Designing a minibinder against a staphylococcal HNH endonuclease

The target is a NUMOD4 motif-containing HNH endonuclease from Staphylococcus, or possibly one domain of it.

Target sequence: MVEIWKPISNYENKYEVSSLGRVRSLDRTFKRNGIDVHVRKRVLKAYNTKRGLTTVCLHDKGKQKTFKVHHLVALSFIGERPPGYQICHKNGNASDNRLDNLKYDTVSQNKIDCYRYGGKHGNGKLTIENVLNIRKLYSIGNYTQRELAVMFGVNQRAVFNIVNRKTFKYLNLDGSIEESETSIGVI

Starting binder sequence: SPPPPGTPAGRRYARAMRDIPDLADVIRWAQAEEAAGRLSRAQQRMLRRSERHKARLQRMVAQ

Here is the predicted structure of the unmutated complex.
Amino acid sequence: MVEIWKPISNYENKYEVSSLGRVRSLDRTFKRNGIDVHVRKRVLKAYNTKRGLTTVCLHDKGKQKTFKVHHLVALSFIGERPPGYQICHKNGNASDNRLDNLKYDTVSQNKIDCYRYGGKHGNGKLTIENVLNIRKLYSIGNYTQRELAVMFGVNQRAVFNIVNRKTFKYLNLDGSIEESETSIGVI
Amino acid sequence: SPPPPGTPAGRRYARAMRDIPDLADVIRWAQAEEAAGRLSRAQQRMLRRSERHKARLQRMVAQ
């Protein structure tokens, strides 16, 4: 893929992001405390979070703000994120921020794909086994949602979502995954 | 032998037979967490409650 550079929203004269997931400063001069400061055009150093996401720090008016690179690539090249969607890495590598590796997808589908391909659900405390055990105990009827929250070390909202199938919607009690009708390919 | 289906005793037996394996799964998970030192005192009390519940159901189905 040929590297293409686009301005970053709210930083149009200061920084650009590339289709290969690089961020660069642009040449500019400004005054700070009466002294001319020159910023050179250069590719910025990126840093990874513990989860493998790539970040950069951008400066404006003496303040520093940290941005996730895949957010910058998606905003500049694809556009605003639709409500209810997330930016996803197609190959599962959170450090691979090339435009052709990014897509918008629904929150529910992204969690299902992570589950199916061995990734952790977005809450690091919830395993498949814990979700199944919460549902098993709730079905027995001898445990309140508050008690289940204590037992599994999660908040009560997470338990509510699990037992009402707001999360893990396609996970059956036997651990199998039921396909959504909207995700059916030709078989 | 199991009580006749459709009787109150038969329904209690069927619920117990359904619930015992599920309780066993939860207890196995929680006992592993306890052995690793990862259960709080509140969580240990809930594990003991689940163990007693399973034992009651096992006694019921053994009659």

The site is a mostly helical patch spanning target residues Glu129 to Gly153, with Asn142 and Tyr143 on a loop. The 63-residue binder meets it with two helices. All structures and binding effects described here are computational predictions, with no experimental measurement behind them. Each candidate is built from and compared with the reference, the best design so far. Replacements are always in the binder, and residues numbered above 100 belong to the target.

1. Asp25→Asn + Trp29→Tyr + Arg49→Glu. Asp25 forms a salt bridge with target Lys136, and Trp29 lies against Glu129, Asn130 and Phe152. Arg49 pairs with Glu147 and touches Asn142 and Tyr143. Predicted affinity decreases sharply, and no reliable binding mode emerges. Giving up both salt bridges while shrinking the aromatic ring is a plausible cause.

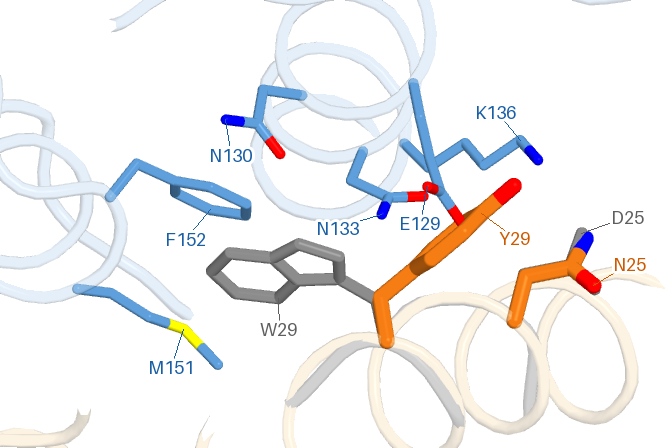
Trp29→Tyr and Asp25→Asn overlaid on the reference pose near target Asn130, Lys136 and Phe152, with old side chains gray, new ones orange and target residues blue. Here and below, any dashes link polar atoms that lie close in one sampled model; the text counts only contacts that most of the models share.

2. Asp19→Met + Asp25→Gln + Met46→Asn. Asp19 touches target Ile140, Asp25 pairs with Lys136, and Met46 nestles against Tyr143, Glu147 and Met151. The candidate scores far below the reference and cannot be placed with confidence. Glutamine lacks the charge for a salt bridge, and asparagine probably suits methionine's largely nonpolar surroundings poorly.

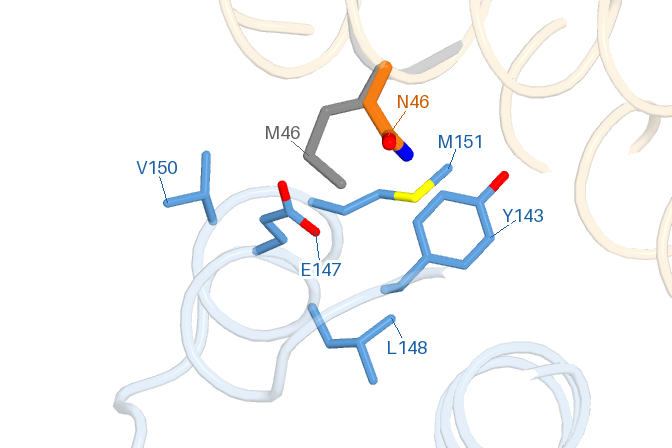
Met46→Asn on the reference pose, near target Tyr143, Glu147 and Met151.

3. Asp22→Tyr + Arg28→Ala + Glu33→Gln. Of these first-helix residues, only Asp22 has a lasting contact, with target Lys136. Predicted affinity increases, and this candidate becomes the reference. Tyr22 reaches both Lys136 and Ile140, while binder Arg18 gains a hydrogen bond to the Ser139 backbone. A ring covering nonpolar surface may explain the gain, though the replacements are not tested separately.

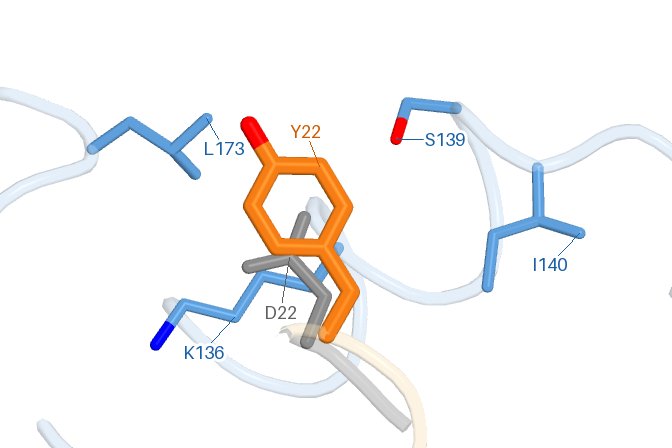
Asp22→Tyr beside target Lys136, Ser139 and Ile140.

4. Tyr22→Pro + Ala28→Pro + Gln31→Arg. Tyr22 covers target Lys136 and Ile140, while the other two have no consistent partner. The combination is predicted to destabilize the complex severely. Pro22 touches the same residues, but the hydrogen bonds from binder Arg18 and Trp29 disappear. Proline cannot donate a backbone hydrogen bond, so two of them probably distort the first helix.

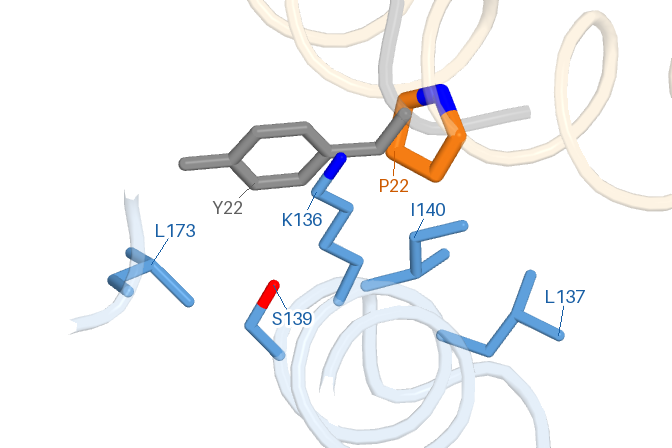
Tyr22→Pro next to target Lys136 and Ile140.

5. Tyr22→Met + Asp25→Arg + Arg49→Tyr. Tyr22 rests on target Lys136 and Ile140, and Asp25 and Arg49 supply the salt bridges to Lys136 and Glu147. Predicted affinity is much lower, with no dependable pose. Both charge pairs are removed, and Arg25 may also repel the lysine.

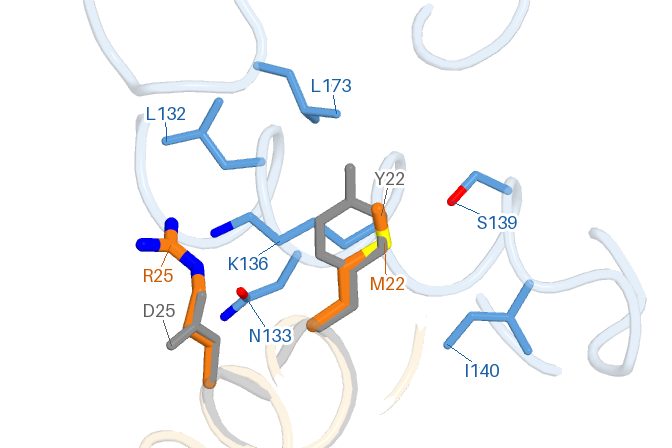
Tyr22→Met and Asp25→Arg on the reference pose, near target Asn133, Lys136 and Ile140.

6. Lys54→Tyr. This second-helix lysine makes no persistent contact with the target. The candidate scores below the reference. Tyr54 finds no steady partner either, and binder Trp29 loses its hydrogen bond to Asn130. The contacts do not reveal how these changes are linked.

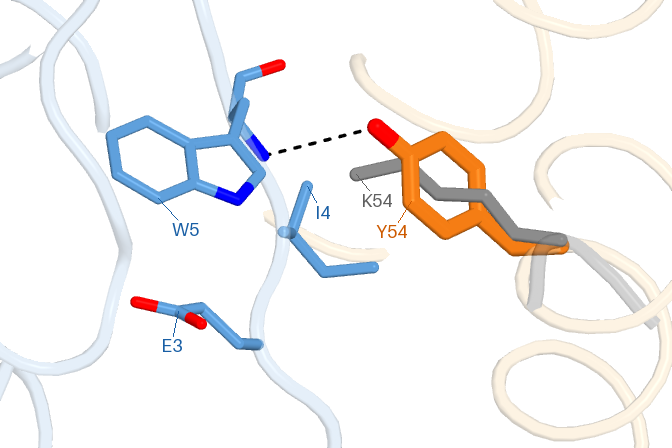
Lys54→Tyr with target Glu3, Ile4 and Trp5, the earlier binder overlaid on the new pose.

7. Asp19→Glu + Pro21→Arg + Ala55→Arg. Asp19 touches target Ile140, whereas Pro21 and Ala55 lie outside the interface. Predicted affinity decreases steeply. Glu19 keeps the Ile140 contact and neither arginine engages the target, but binder Arg18 loses its bond to Ser139. Removing the proline might alter local backbone shape, although the contacts explain little of so large a drop.

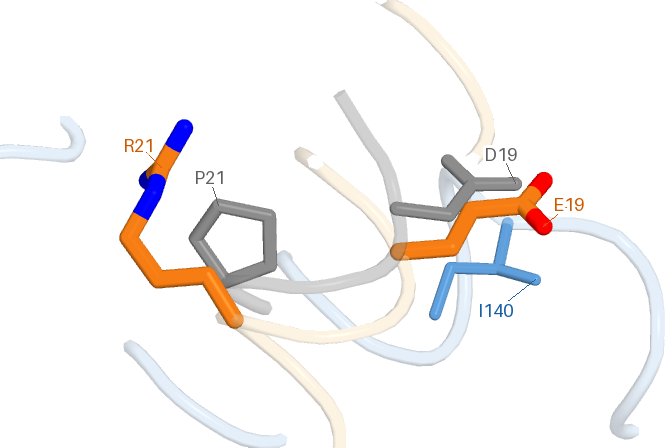
Asp19→Glu and Pro21→Arg with target Ile140.

8. Ser50→Ile. The serine, on the second helix, hydrogen-bonds to target Tyr143. The replacement is predicted to improve binding and is carried into the new reference. Ile50 packs against the tyrosine, and binder His53 now does so too. Nonpolar contact with the ring apparently outweighs the serine's hydrogen bond.

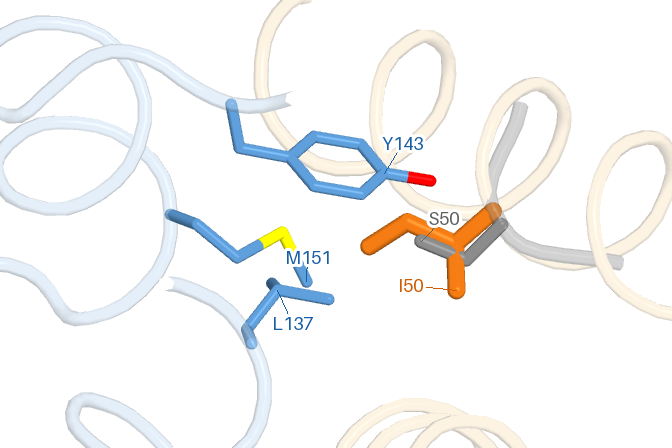
Ser50→Ile among target Leu137, Tyr143 and Met151.

9. Gln43→Ile. The glutamine touches target Val150 and Met151 and hydrogen-bonds to their backbone. Predicted affinity is lower. Ile43 retains only the Met151 contact, and extra packing by binder Trp29 and Ile50 does not compensate. Backbone groups at this helix end probably need a polar partner, which isoleucine cannot provide.

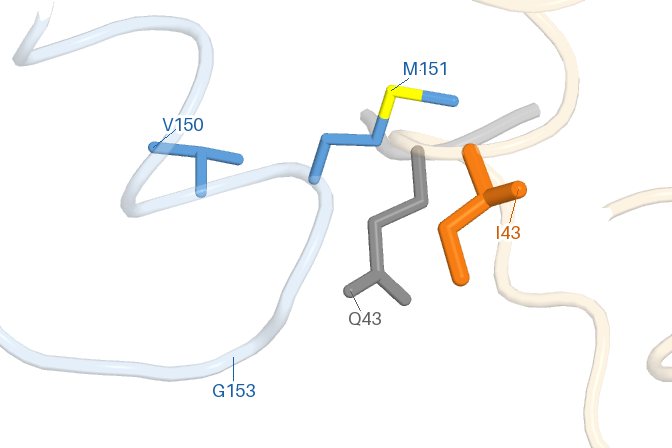
Gln43→Ile near target Val150, Met151 and Gly153.

10. Leu23→Phe + Leu47→Ala + Ile50→Leu. Leu23 rests on target Ile140, Leu47 grazes Met151, and Ile50 lies against Tyr143. Together the replacements are predicted to impair binding. Yet contacts spread: Phe23 adds Leu137 and Tyr143, and Leu50 adds Leu137. Crowding, or weaker packing within the binder around Ala47, could be responsible.

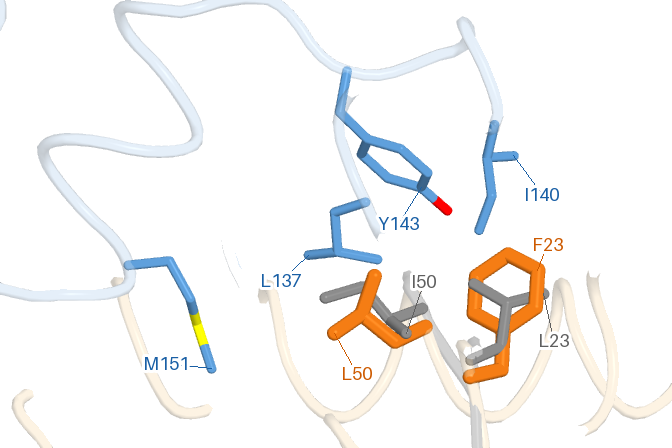
Leu23→Phe and Ile50→Leu around target Leu137, Ile140 and Tyr143.

11. Tyr13→Arg + Ala30→Gly + Gln33→Glu. Only Ala30 reaches the target, brushing Met151. Predicted affinity is essentially unchanged, and the reference stays. None of the new residues holds a contact, although binder Trp29 now touches Met151. Restoring Glu33 at no net cost hints that Gln33 matters little in candidate 3.

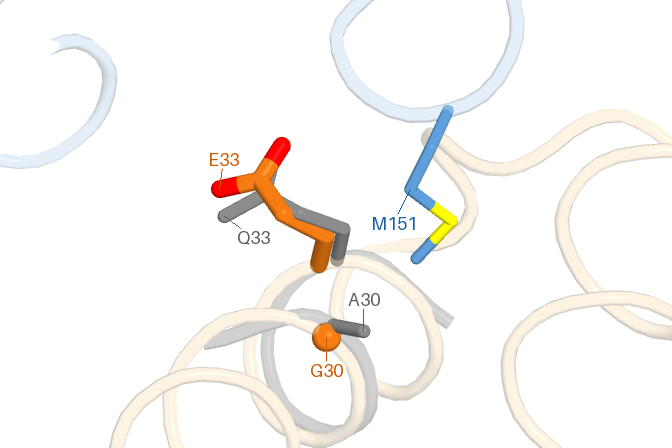
Ala30→Gly and Gln33→Glu with target Met151.

12. Arg18→Ser + Gln43→His + Met46→Glu. Arg18 bonds to the backbone of target Ser139, and Gln43 to that of Val150 and Met151. Met46 sits against Tyr143, Glu147 and Met151. This candidate scores well below the reference, and its placement is uncertain. Glu46 would bring like charge close to Glu147, and the other replacements may forfeit the backbone bonds.

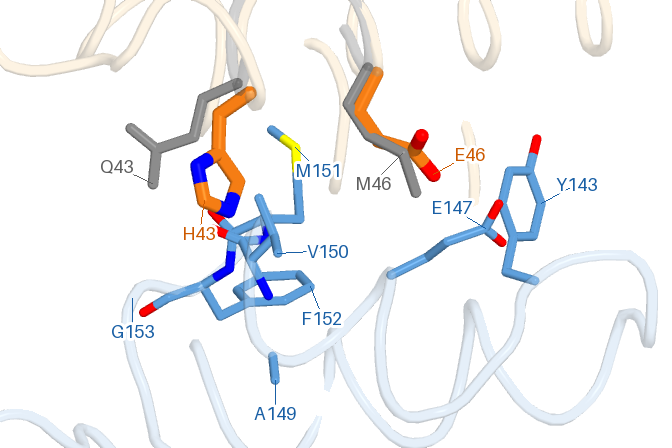
Gln43→His and Met46→Glu on the reference pose, near target Glu147, Val150 and Met151.

13. Arg18→Ile + Ile50→Phe + His53→Gly. Arg18 bonds to target Ser139, and Ile50 leans on Tyr143. His53 touches Asn142 and Tyr143, also hydrogen-bonding to the latter. Predicted affinity decreases. Phe50 spans Leu137, Tyr143 and Met151, and binder Arg15 picks up backbone bonds to Ser139 and Ile140. However, positions 18 and 53 disengage and Met46 leaves Tyr143, losses that may outweigh those gains.

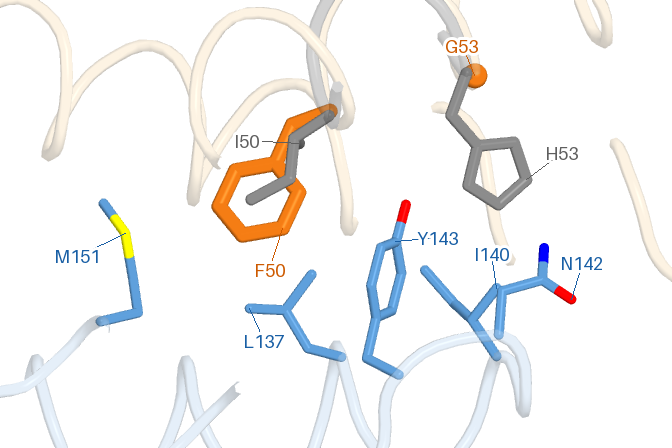
Ile50→Phe and His53→Gly near target Leu137, Asn142, Tyr143 and Met151.

14. Leu47→Phe + Arg49→Tyr + His53→Glu. Leu47 only skims target Met151, while Arg49 and His53 hold Asn142 and Tyr143, with Arg49 also pairing with Glu147. These changes are predicted to destabilize the complex greatly. The binder shifts, none of the new side chains keeps a stable contact, and Met46 slips off Tyr143. The second helix has probably lost its grip on the loop.

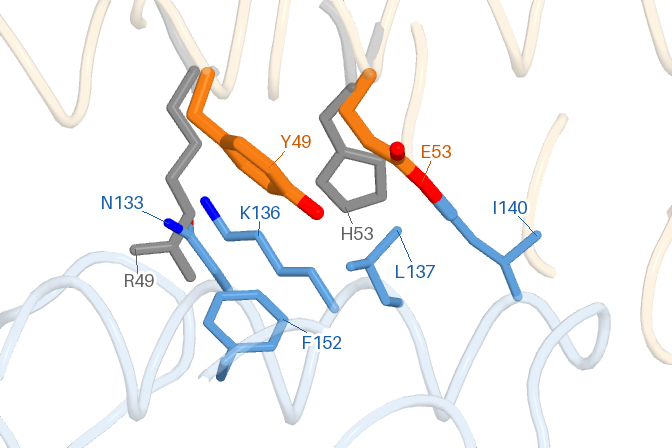
Arg49→Tyr and His53→Glu with target Lys136, Leu137 and Ile140, the earlier binder overlaid on the new pose.

15. Ile50→Gly. The isoleucine packs against target Tyr143. Predicted affinity is lower than for the reference. Gly50 hardly reaches the ring, and binder Met46 and His53 stop packing on it. This suggests that Ile50 supports a whole cluster of contacts, though glycine may also loosen the helix.

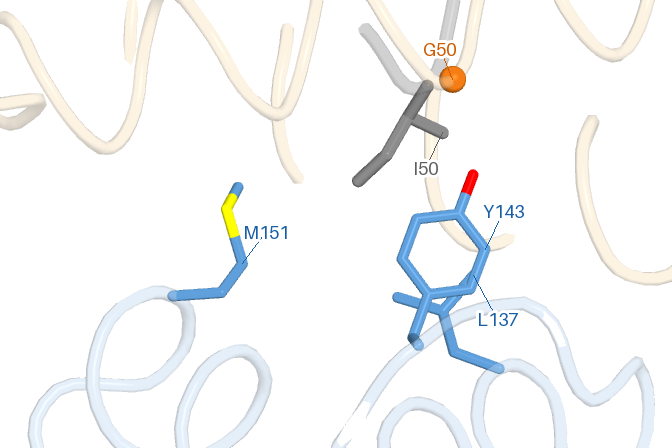
Ile50→Gly beside target Leu137, Tyr143 and Met151.

16. Leu23→Asp. This first-helix leucine lies against target Ile140. The replacement is predicted to impair binding drastically, leaving no trustworthy pose. The likely reason is the cost of burying a carboxylate against a hydrophobic surface with no compensating charge.

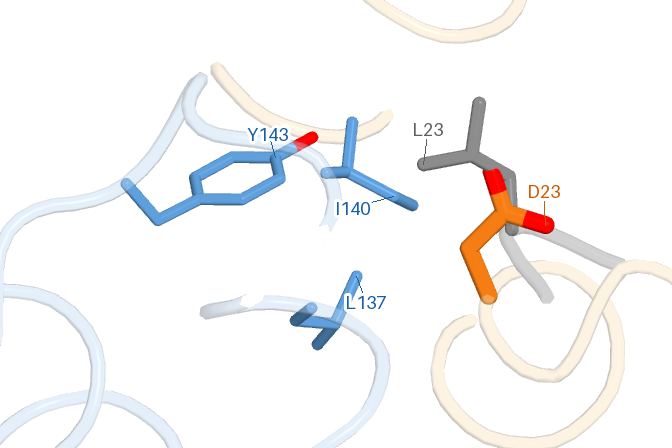
Leu23→Asp on the reference pose, near target Leu137, Ile140 and Tyr143.

17. Asp19→Leu + Gln43→His + Arg49→Lys. Asp19 touches target Ile140, Gln43 bonds to the Val150 and Met151 backbone, and Arg49 links the Asn142 backbone with Glu147. Predicted affinity decreases markedly, and the model settles on no clear arrangement. Lysine keeps the charge but may not reproduce arginine's hydrogen bonds, though either other replacement could be responsible.

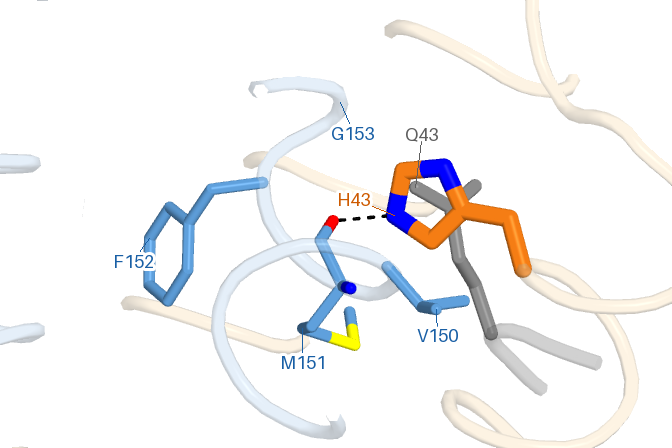
Gln43→His near target Val150, Met151 and Phe152.

The best design is candidate 8, which carries Asp22→Tyr + Arg28→Ala + Glu33→Gln + Ser50→Ile. Its predicted affinity is far higher than that of the starting binder, and its interface is modelled with confidence.

Final binder sequence: SPPPPGTPAGRRYARAMRDIPYLADVIAWAQAQEAAGRLSRAQQRMLRRIERHKARLQRMVAQ

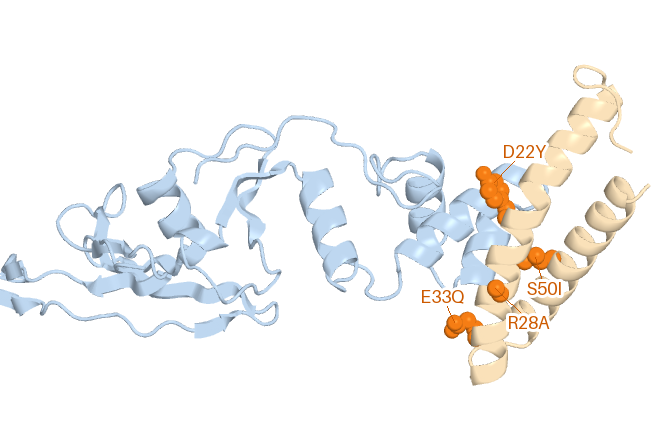
The final complex, with the target pale blue, the binder pale orange and side chains that differ from the start as orange spheres.

The predictions favor nonpolar cover over target Leu137, Ile140, Tyr143 and Met151, bordered by specific polar contacts. Single replacements give the clearest guidance: hydrophobic Leu23 against Ile140, branched Ile50 against Tyr143, and hydrogen-bonding Gln43 at the Val150 and Met151 backbone.

Evidence for the other positions comes from combined replacements or modelled contacts alone. It favors aromatic Tyr22 over Lys136 and Ile140, Val26 against Leu137, Trp29 near Asn130 and Phe152, and Met46 between Tyr143 and Met151. Around these, acidic Asp25 pairs with Lys136, basic Arg49 pairs with Glu147, and Arg18 and His53 hydrogen-bond to Ser139 and Tyr143, respectively.

The predictions argue against negative charge at position 23, glycine at 50 and isoleucine at 43. With less certainty, they also discourage broken salt bridges, polar residues at 46 and new prolines in the first helix. Bulkier side chains deserve caution, since additional contacts do not reliably raise predicted affinity.